The surface that the nanobody covered was made mostly of strands, with a short loop at one edge, and it mixed hydrophobic side chains with charged and polar ones. It belonged to a DUF306 domain-containing protein from Pseudomonadota.

Target sequence: MFNRTAKLTGMMILALMLTGCVSSGGIDPAVGNWNVVAVSALGTDEQTIVINNDMTGLLKAQGQDFTLRNVVSDSGALTFDVTFSIQGIDISAKFMGAIDGDAIKGELVTQFGNASVTGSRES

Starting nanobody (VHH) sequence: QVQLQESGGGLVQAGGSLRLSCAASGSDVSDDDMGWYRQAPGKQREFVAISFPRRTVIAGSVKGRFTISRDNAKNTVYLQMNSLEPEDTAVYYCNVMLPEGSYWGQGTQVTVSA

Modelled complex:
Amino acid sequence: MFNRTAKLTGMMILALMLTGCVSSGGIDPAVGNWNVVAVSALGTDEQTIVINNDMTGLLKAQGQDFTLRNVVSDSGALTFDVTFSIQGIDISAKFMGAIDGDAIKGELVTQFGNASVTGSRES
Amino acid sequence: QVQLQESGGGLVQAGGSLRLSCAASGSDVSDDDMGWYRQAPGKQREFVAISFPRRTVIAGSVKGRFTISRDNAKNTVYLQMNSLEPEDTAVYYCNVMLPEGSYWGQGTQVTVSA
Repeated sequence: MFNRTAKLTGMMILALMLTGCVSSGGIDPAVGNWNVVAVSALGTDEQTIVINNDMTGLLKAQGQDFTLRNVVSDSGALTFDVTFSIQGIDISAKFMGAIDGDAIKGELVTQFGNASVTGSRES
Repeated sequence: QVQLQESGGGLVQAGGSLRLSCAASGSDVSDDDMGWYRQAPGKQREFVAISFPRRTVIAGSVKGRFTISRDNAKNTVYLQMNSLEPEDTAVYYCNVMLPEGSYWGQGTQVTVSA
């Protein structure tokens, strides 16, 4: 009868060790939906930035979704690439900015100009 | 209306240090998010640092070498740049980000020689 109790104890100890590692939170603070306003020389545009836990995401603008590429989140710094199309012309853009809790701010940089992006986490 | 004036740029040898200043006028910006961006010749503007009211965020490429700080009594934000490398050569821009848009300084040139 010596080994059944030891197996349960071993599993409980391993589970506690794994629970300790998991209790660090695990979710990158960039993950979520972000309601933002992009302001450029062309005017103001309301957008949504979606960041998923696997560092994939979408930029939602003008009733269309654009897939994010190269999403990097590091200690509140956030960068990603996105390509969107206007009347058949592809515009490559890079977001470069930061998050702090429920706030997001940065620049969306393109070869045709920049947009200032500010916003907040969707409730 | 906010106006921003950068200063403290110049020529420095690799491994050296510089401190950039960005003085705001026209309004108190103590509770606003202020930041630094840079643009090297032929490259896109890139994020360097931002000061939120209660914490700072530094770009990964300069983390450990650059820090951002504020002096609210002087309505000024600083960028301390240490261990400078030739790749840090750029025009450095200060901004303040408000709901109606961003205000930008004119930029200050930093040149790091090998």

Residues are numbered sequentially along each chain, not by an antibody scheme. All structures and outcomes described here were computed, with each design judged at its predicted interface, and none was measured. Each round made one substitution in the parent, meaning the best design so far, and compared the variant with it.

Round 1 tested R55G in CDR2. The binder's arginine formed a salt bridge with target D100 and a hydrogen bond to the backbone of target S75. With glycine swapped in, the nanobody ended up a far weaker predicted binder, and it could not be placed reliably on the target. Glycine has no side chain to reach either partner, which probably left this edge of the interface unsupported.

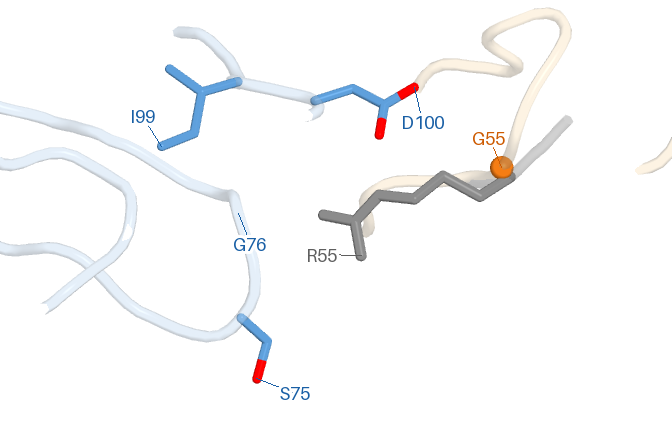
R55G laid onto the parent's pose near target S75, G76, I99 and D100, with the old side chain gray, the new one orange and target residues blue. These views use one predicted model apiece and draw its polar contacts as dashes; a bond that most other predictions lack is treated as absent in the text.

Round 2 introduced L98A in CDR3, where the leucine only grazed target T118. What came of it was a decline in predicted binding, with no dependable pose. So faint a contact hardly explains the loss, though the leucine may have helped to shape its own loop.

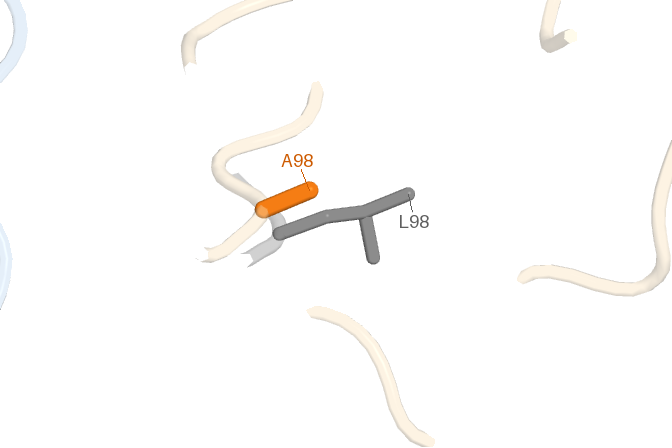
L98A, with no target residue close enough to be drawn.

Round 3 turned to D33L in CDR1. The aspartate lay against target K105 and formed a salt bridge with it. Predicted binding worsened sharply, and no clear binding position emerged. Leucine is similar in size but cannot pair with a charge, suggesting that the lysine needed a polar partner here.

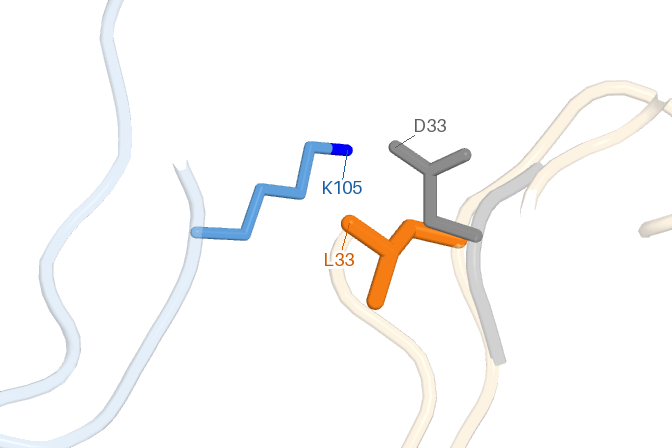
D33L laid onto the parent's pose, beside target K105.

In round 4, S102G removed a CDR3 hydroxyl at a position that hydrogen-bonded to target S116. The nanobody ended up a weaker binder in the prediction, its placement uncertain. The lost hydrogen bond, the extra flexibility of glycine, or both could have been responsible.

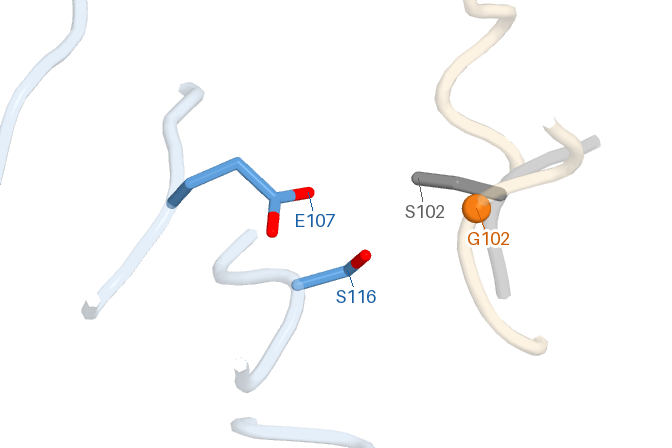
S102G, with target E107 and S116.

Round 5 introduced D33G, again replacing the aspartate paired with target K105. The result was a steep decline in computed binding and no trustworthy pose. Since a bulky replacement and a minimal one had fared alike, the missing carboxylate was a likelier cause than crowding.

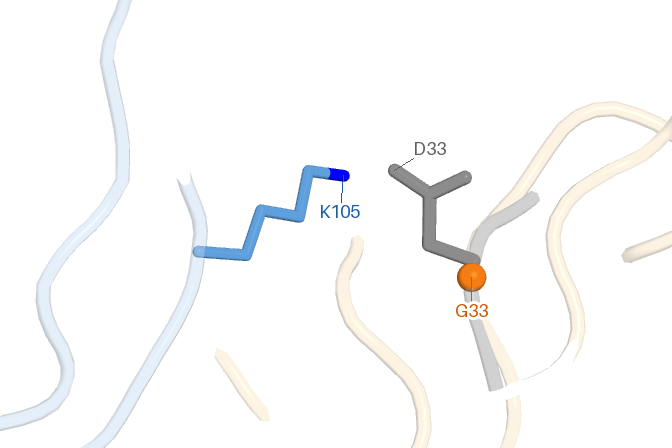
D33G laid onto the parent's pose, beside target K105.

Round 6 examined I50D in CDR2, whose isoleucine made only glancing contact with target A98 and K105. Predicted binding improved, and the variant became the parent. The new aspartate rested against K105 and formed a salt bridge with it. Elsewhere, binder R45 gained a salt bridge to target E107 and binder F47 reached target A98, while binder Y37 stopped packing against E107 and binder M97 lost its backbone hydrogen bond to K105. The gain probably came from giving the lysine an opposite charge where an underused hydrophobic group had been.

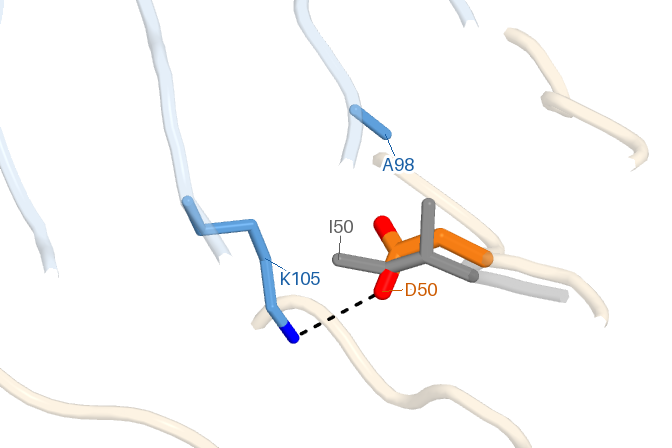
I50D, with target A98 and K105.

Round 7 swapped in L98P, replacing the CDR3 leucine that brushed target T118. This gave a weaker predicted binder than the parent. The proline kept no lasting contact with the target, and neighboring binder M97 gained contact with target T118 but lost it with G106. Both alanine and proline had now fallen short, consistent with the leucine supporting the loop's conformation.

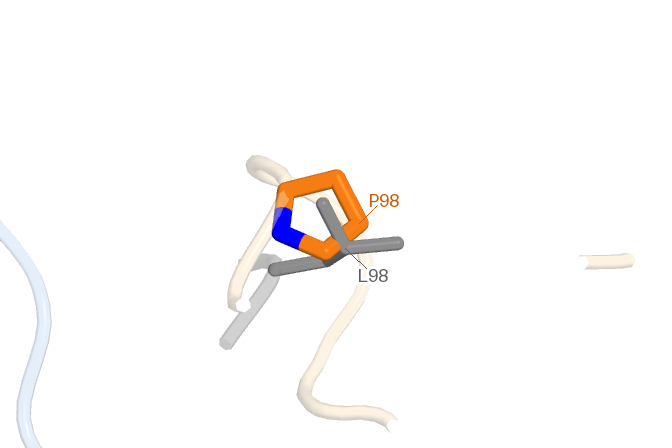
L98P, with no target residue within drawing distance.

Round 8 introduced S102D at the serine that hydrogen-bonded to target S116. Modelled binding fell steeply, and the complex had no well-defined arrangement. Aspartate can accept hydrogen bonds, but it is larger, is charged and cannot donate one as serine does. Taken with the glycine result, this suggested that the site suited a small, neutral hydroxyl.

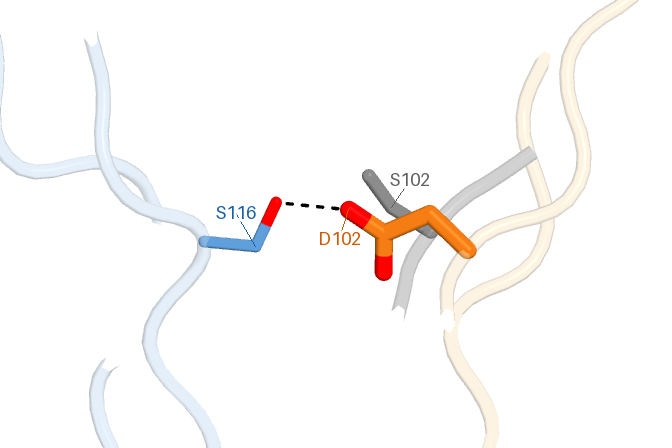
S102D, beside target S116.

Round 9 concerned R55N, replacing the arginine that reached target D100 and the backbone of target S75. Predicted binding improved, and this became the new parent. The asparagine gave up both the salt bridge and the bond to S75, but it lay against D100 and hydrogen-bonded to it. A positive charge was therefore apparently dispensable. A short amide may have engaged D100 at less cost than immobilizing a long, flexible arginine, while still supplying the polar contact that glycine lacked.

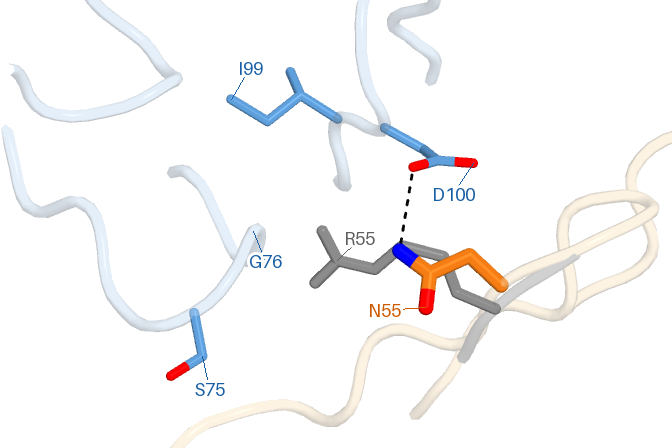
R55N, with target S75, G76, I99 and D100.

Round 10 swapped in N95G at the base of CDR3, where the asparagine lightly touched target K105. The design ended up a much weaker binder by prediction, and its position on the target was unresolved. That light contact does not account for so large an effect. The amide may have contributed to the lysine's polar surroundings, or glycine may have loosened the base of the loop.

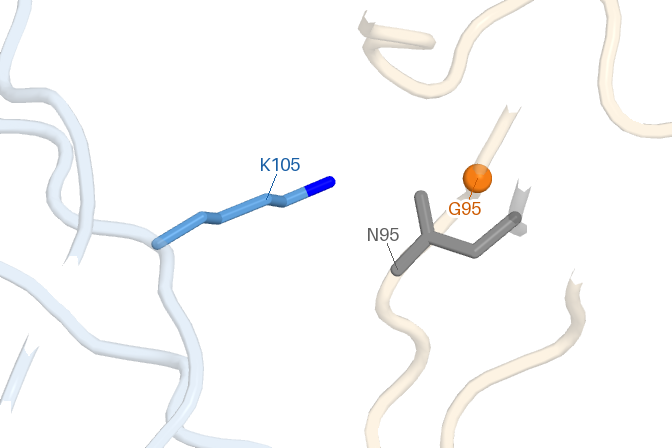
N95G, beside target K105.

Round 11 introduced D33I. In this parent the aspartate still lay against target K105, now with a backbone hydrogen bond and without the earlier salt bridge. The outcome was a large decline in expected binding, with no credible pose. Even with binder D50 available to pair with the lysine, a branched hydrophobic residue did not stand in for D33. Like leucine and glycine, it presumably disturbed the polar environment or local shape around K105.

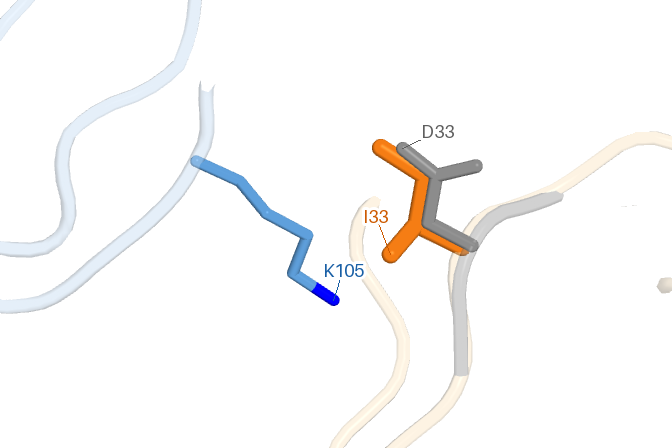
D33I laid onto the parent's pose, beside target K105.

Round 12 looked at G101A in CDR3, where the glycine just skimmed target V39 and S116. Computed binding improved, and the substitution was carried forward. The alanine itself held no persistent contact with the target. However, binder S102 recovered its hydrogen bond to target S116, which had lapsed in the parent, and binder Y37 again packed against target E107. The benefit was probably indirect, since alanine restricts the backbone more than glycine and could have steadied the neighboring serine.

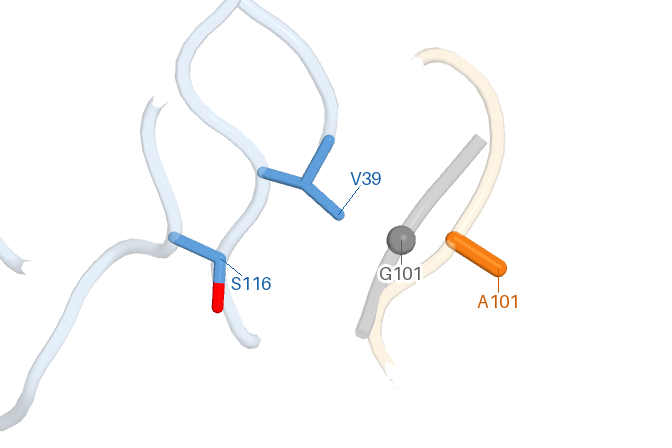
G101A, with target V39 and S116.

Round 13 swapped in F52K in CDR2. The phenylalanine lay across target A98, I99, D100, A103 and K105. The nanobody ended up a far weaker predicted binder. It also adopted a different pose, in which the new lysine lay against target S116 and hydrogen-bonded to target T118. Those contacts belonged to a displaced binder and were no sign of progress. The broad aromatic ring had likely anchored the original pose, and a positive charge near K105 may have added repulsion.

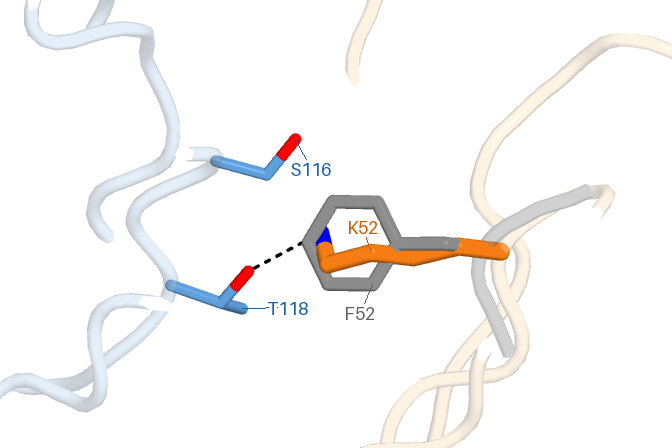
F52K with target S116 and T118, the parent binder laid onto the variant's pose.

Round 14 introduced N55Y at the asparagine that touched and hydrogen-bonded to target D100. Predicted binding dropped heavily, leaving no reliable model of the complex. Tyrosine can donate a hydrogen bond, but only from the far end of a rigid ring. The position appeared to need a donor that could fit beside D100, as compact asparagine and flexible arginine both had.

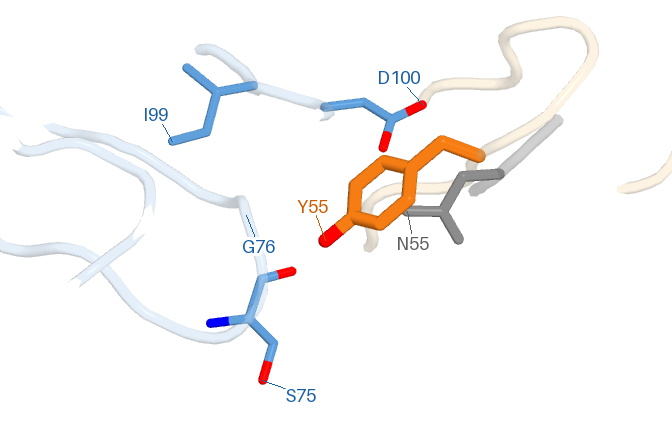
N55Y laid onto the parent's pose, with target S75, G76, I99 and D100.

Round 15 dealt with E100S in the binder's CDR3, a glutamate with no sustained target contact. Predicted binding held about level, and the parent was kept. The serine did not engage the target either, so neither charge nor length seemed to matter much in this exchange.

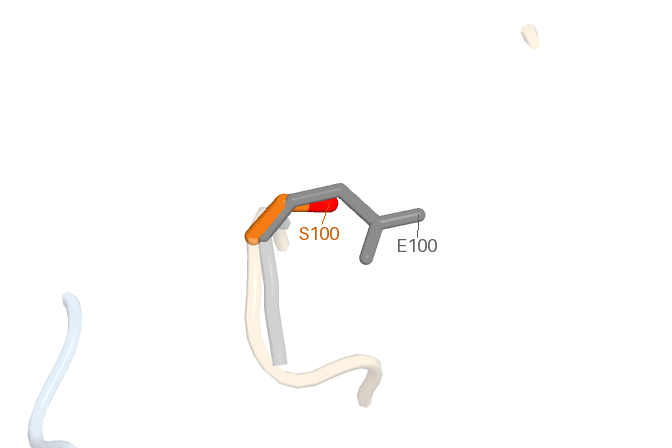
E100S, with no target residue near enough to be shown.

Round 16 swapped in M34V in CDR1, where the methionine made marginal contact with target K105. The nanobody ended up a stronger predicted binder and replaced the parent. The valine's contact with K105 was just as marginal, and binder Y37 lost its packing against target E107, so the contacts do not explain the gain. This position usually points into the nanobody core, and valine may have subtly repositioned the adjacent D33.

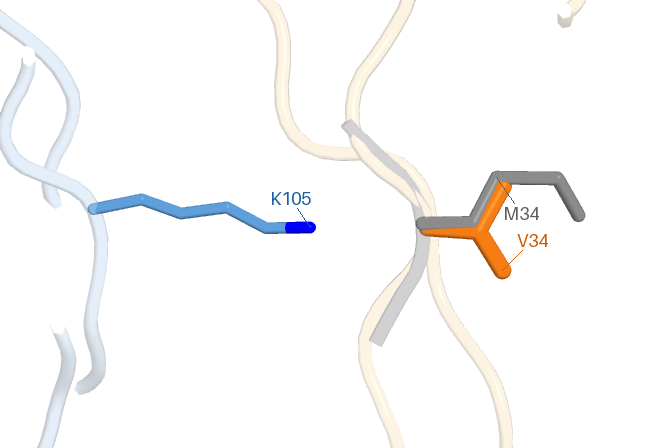
M34V, beside target K105.

The best design overall carried M34V, I50D, R55N and G101A. Its predicted binding was far better than that of the starting nanobody, and its interface was modelled with confidence.

Final sequence: QVQLQESGGGLVQAGGSLRLSCAASGSDVSDDDVGWYRQAPGKQREFVADSFPRNTVIAGSVKGRFTISRDNAKNTVYLQMNSLEPEDTAVYYCNVMLPEASYWGQGTQVTVSA

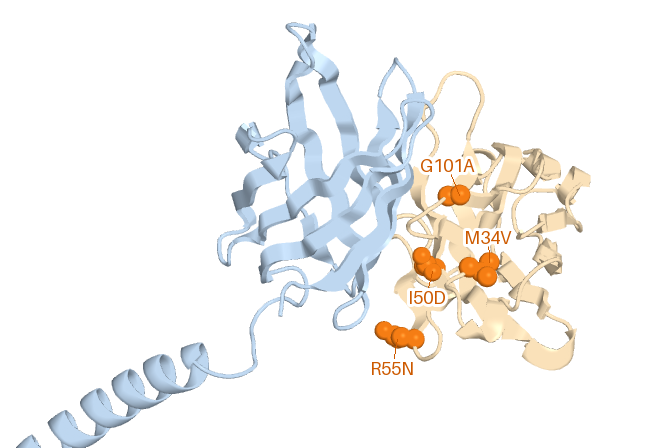
The whole final complex, with the target pale blue, the binder pale orange and the side chains that differ from the start as orange spheres.

Above all, the predictions favored acidic and polar company for target K105. In the final design, binder D50 supplied the salt bridge, D33 a backbone hydrogen bond and N95 a further hydrogen bond, with M97 packed alongside. They also favored an aromatic ring at binder position 52 over target A98, I99, D100 and A103, a compact amide at position 55 for target D100, and a small hydroxyl at position 102 for target S116. Away from direct contact, they preferred leucine at binder position 98, alanine at 101 and valine at 34, possibly for reasons of shape.

The rest of the modelled interface was never varied, so its preferences remained untested. Binder E46 and F47 covered target M96, with F47 extending over G97 and A98, and binder V57 lay on target G76, A77 and A98. Binder R45 and W104 met target E107, binder Q44 touched target V109, and binder K63 hydrogen-bonded to target S75.

The choices to avoid, according to the predictions, were hydrophobic residues or glycine at binder position 33, lysine at 52, glycine or tyrosine at 55, glycine at 95, alanine or proline at 98, and glycine or aspartate at 102. No substitution to glycine was favored, even where the original side chain had seemed to contribute little contact.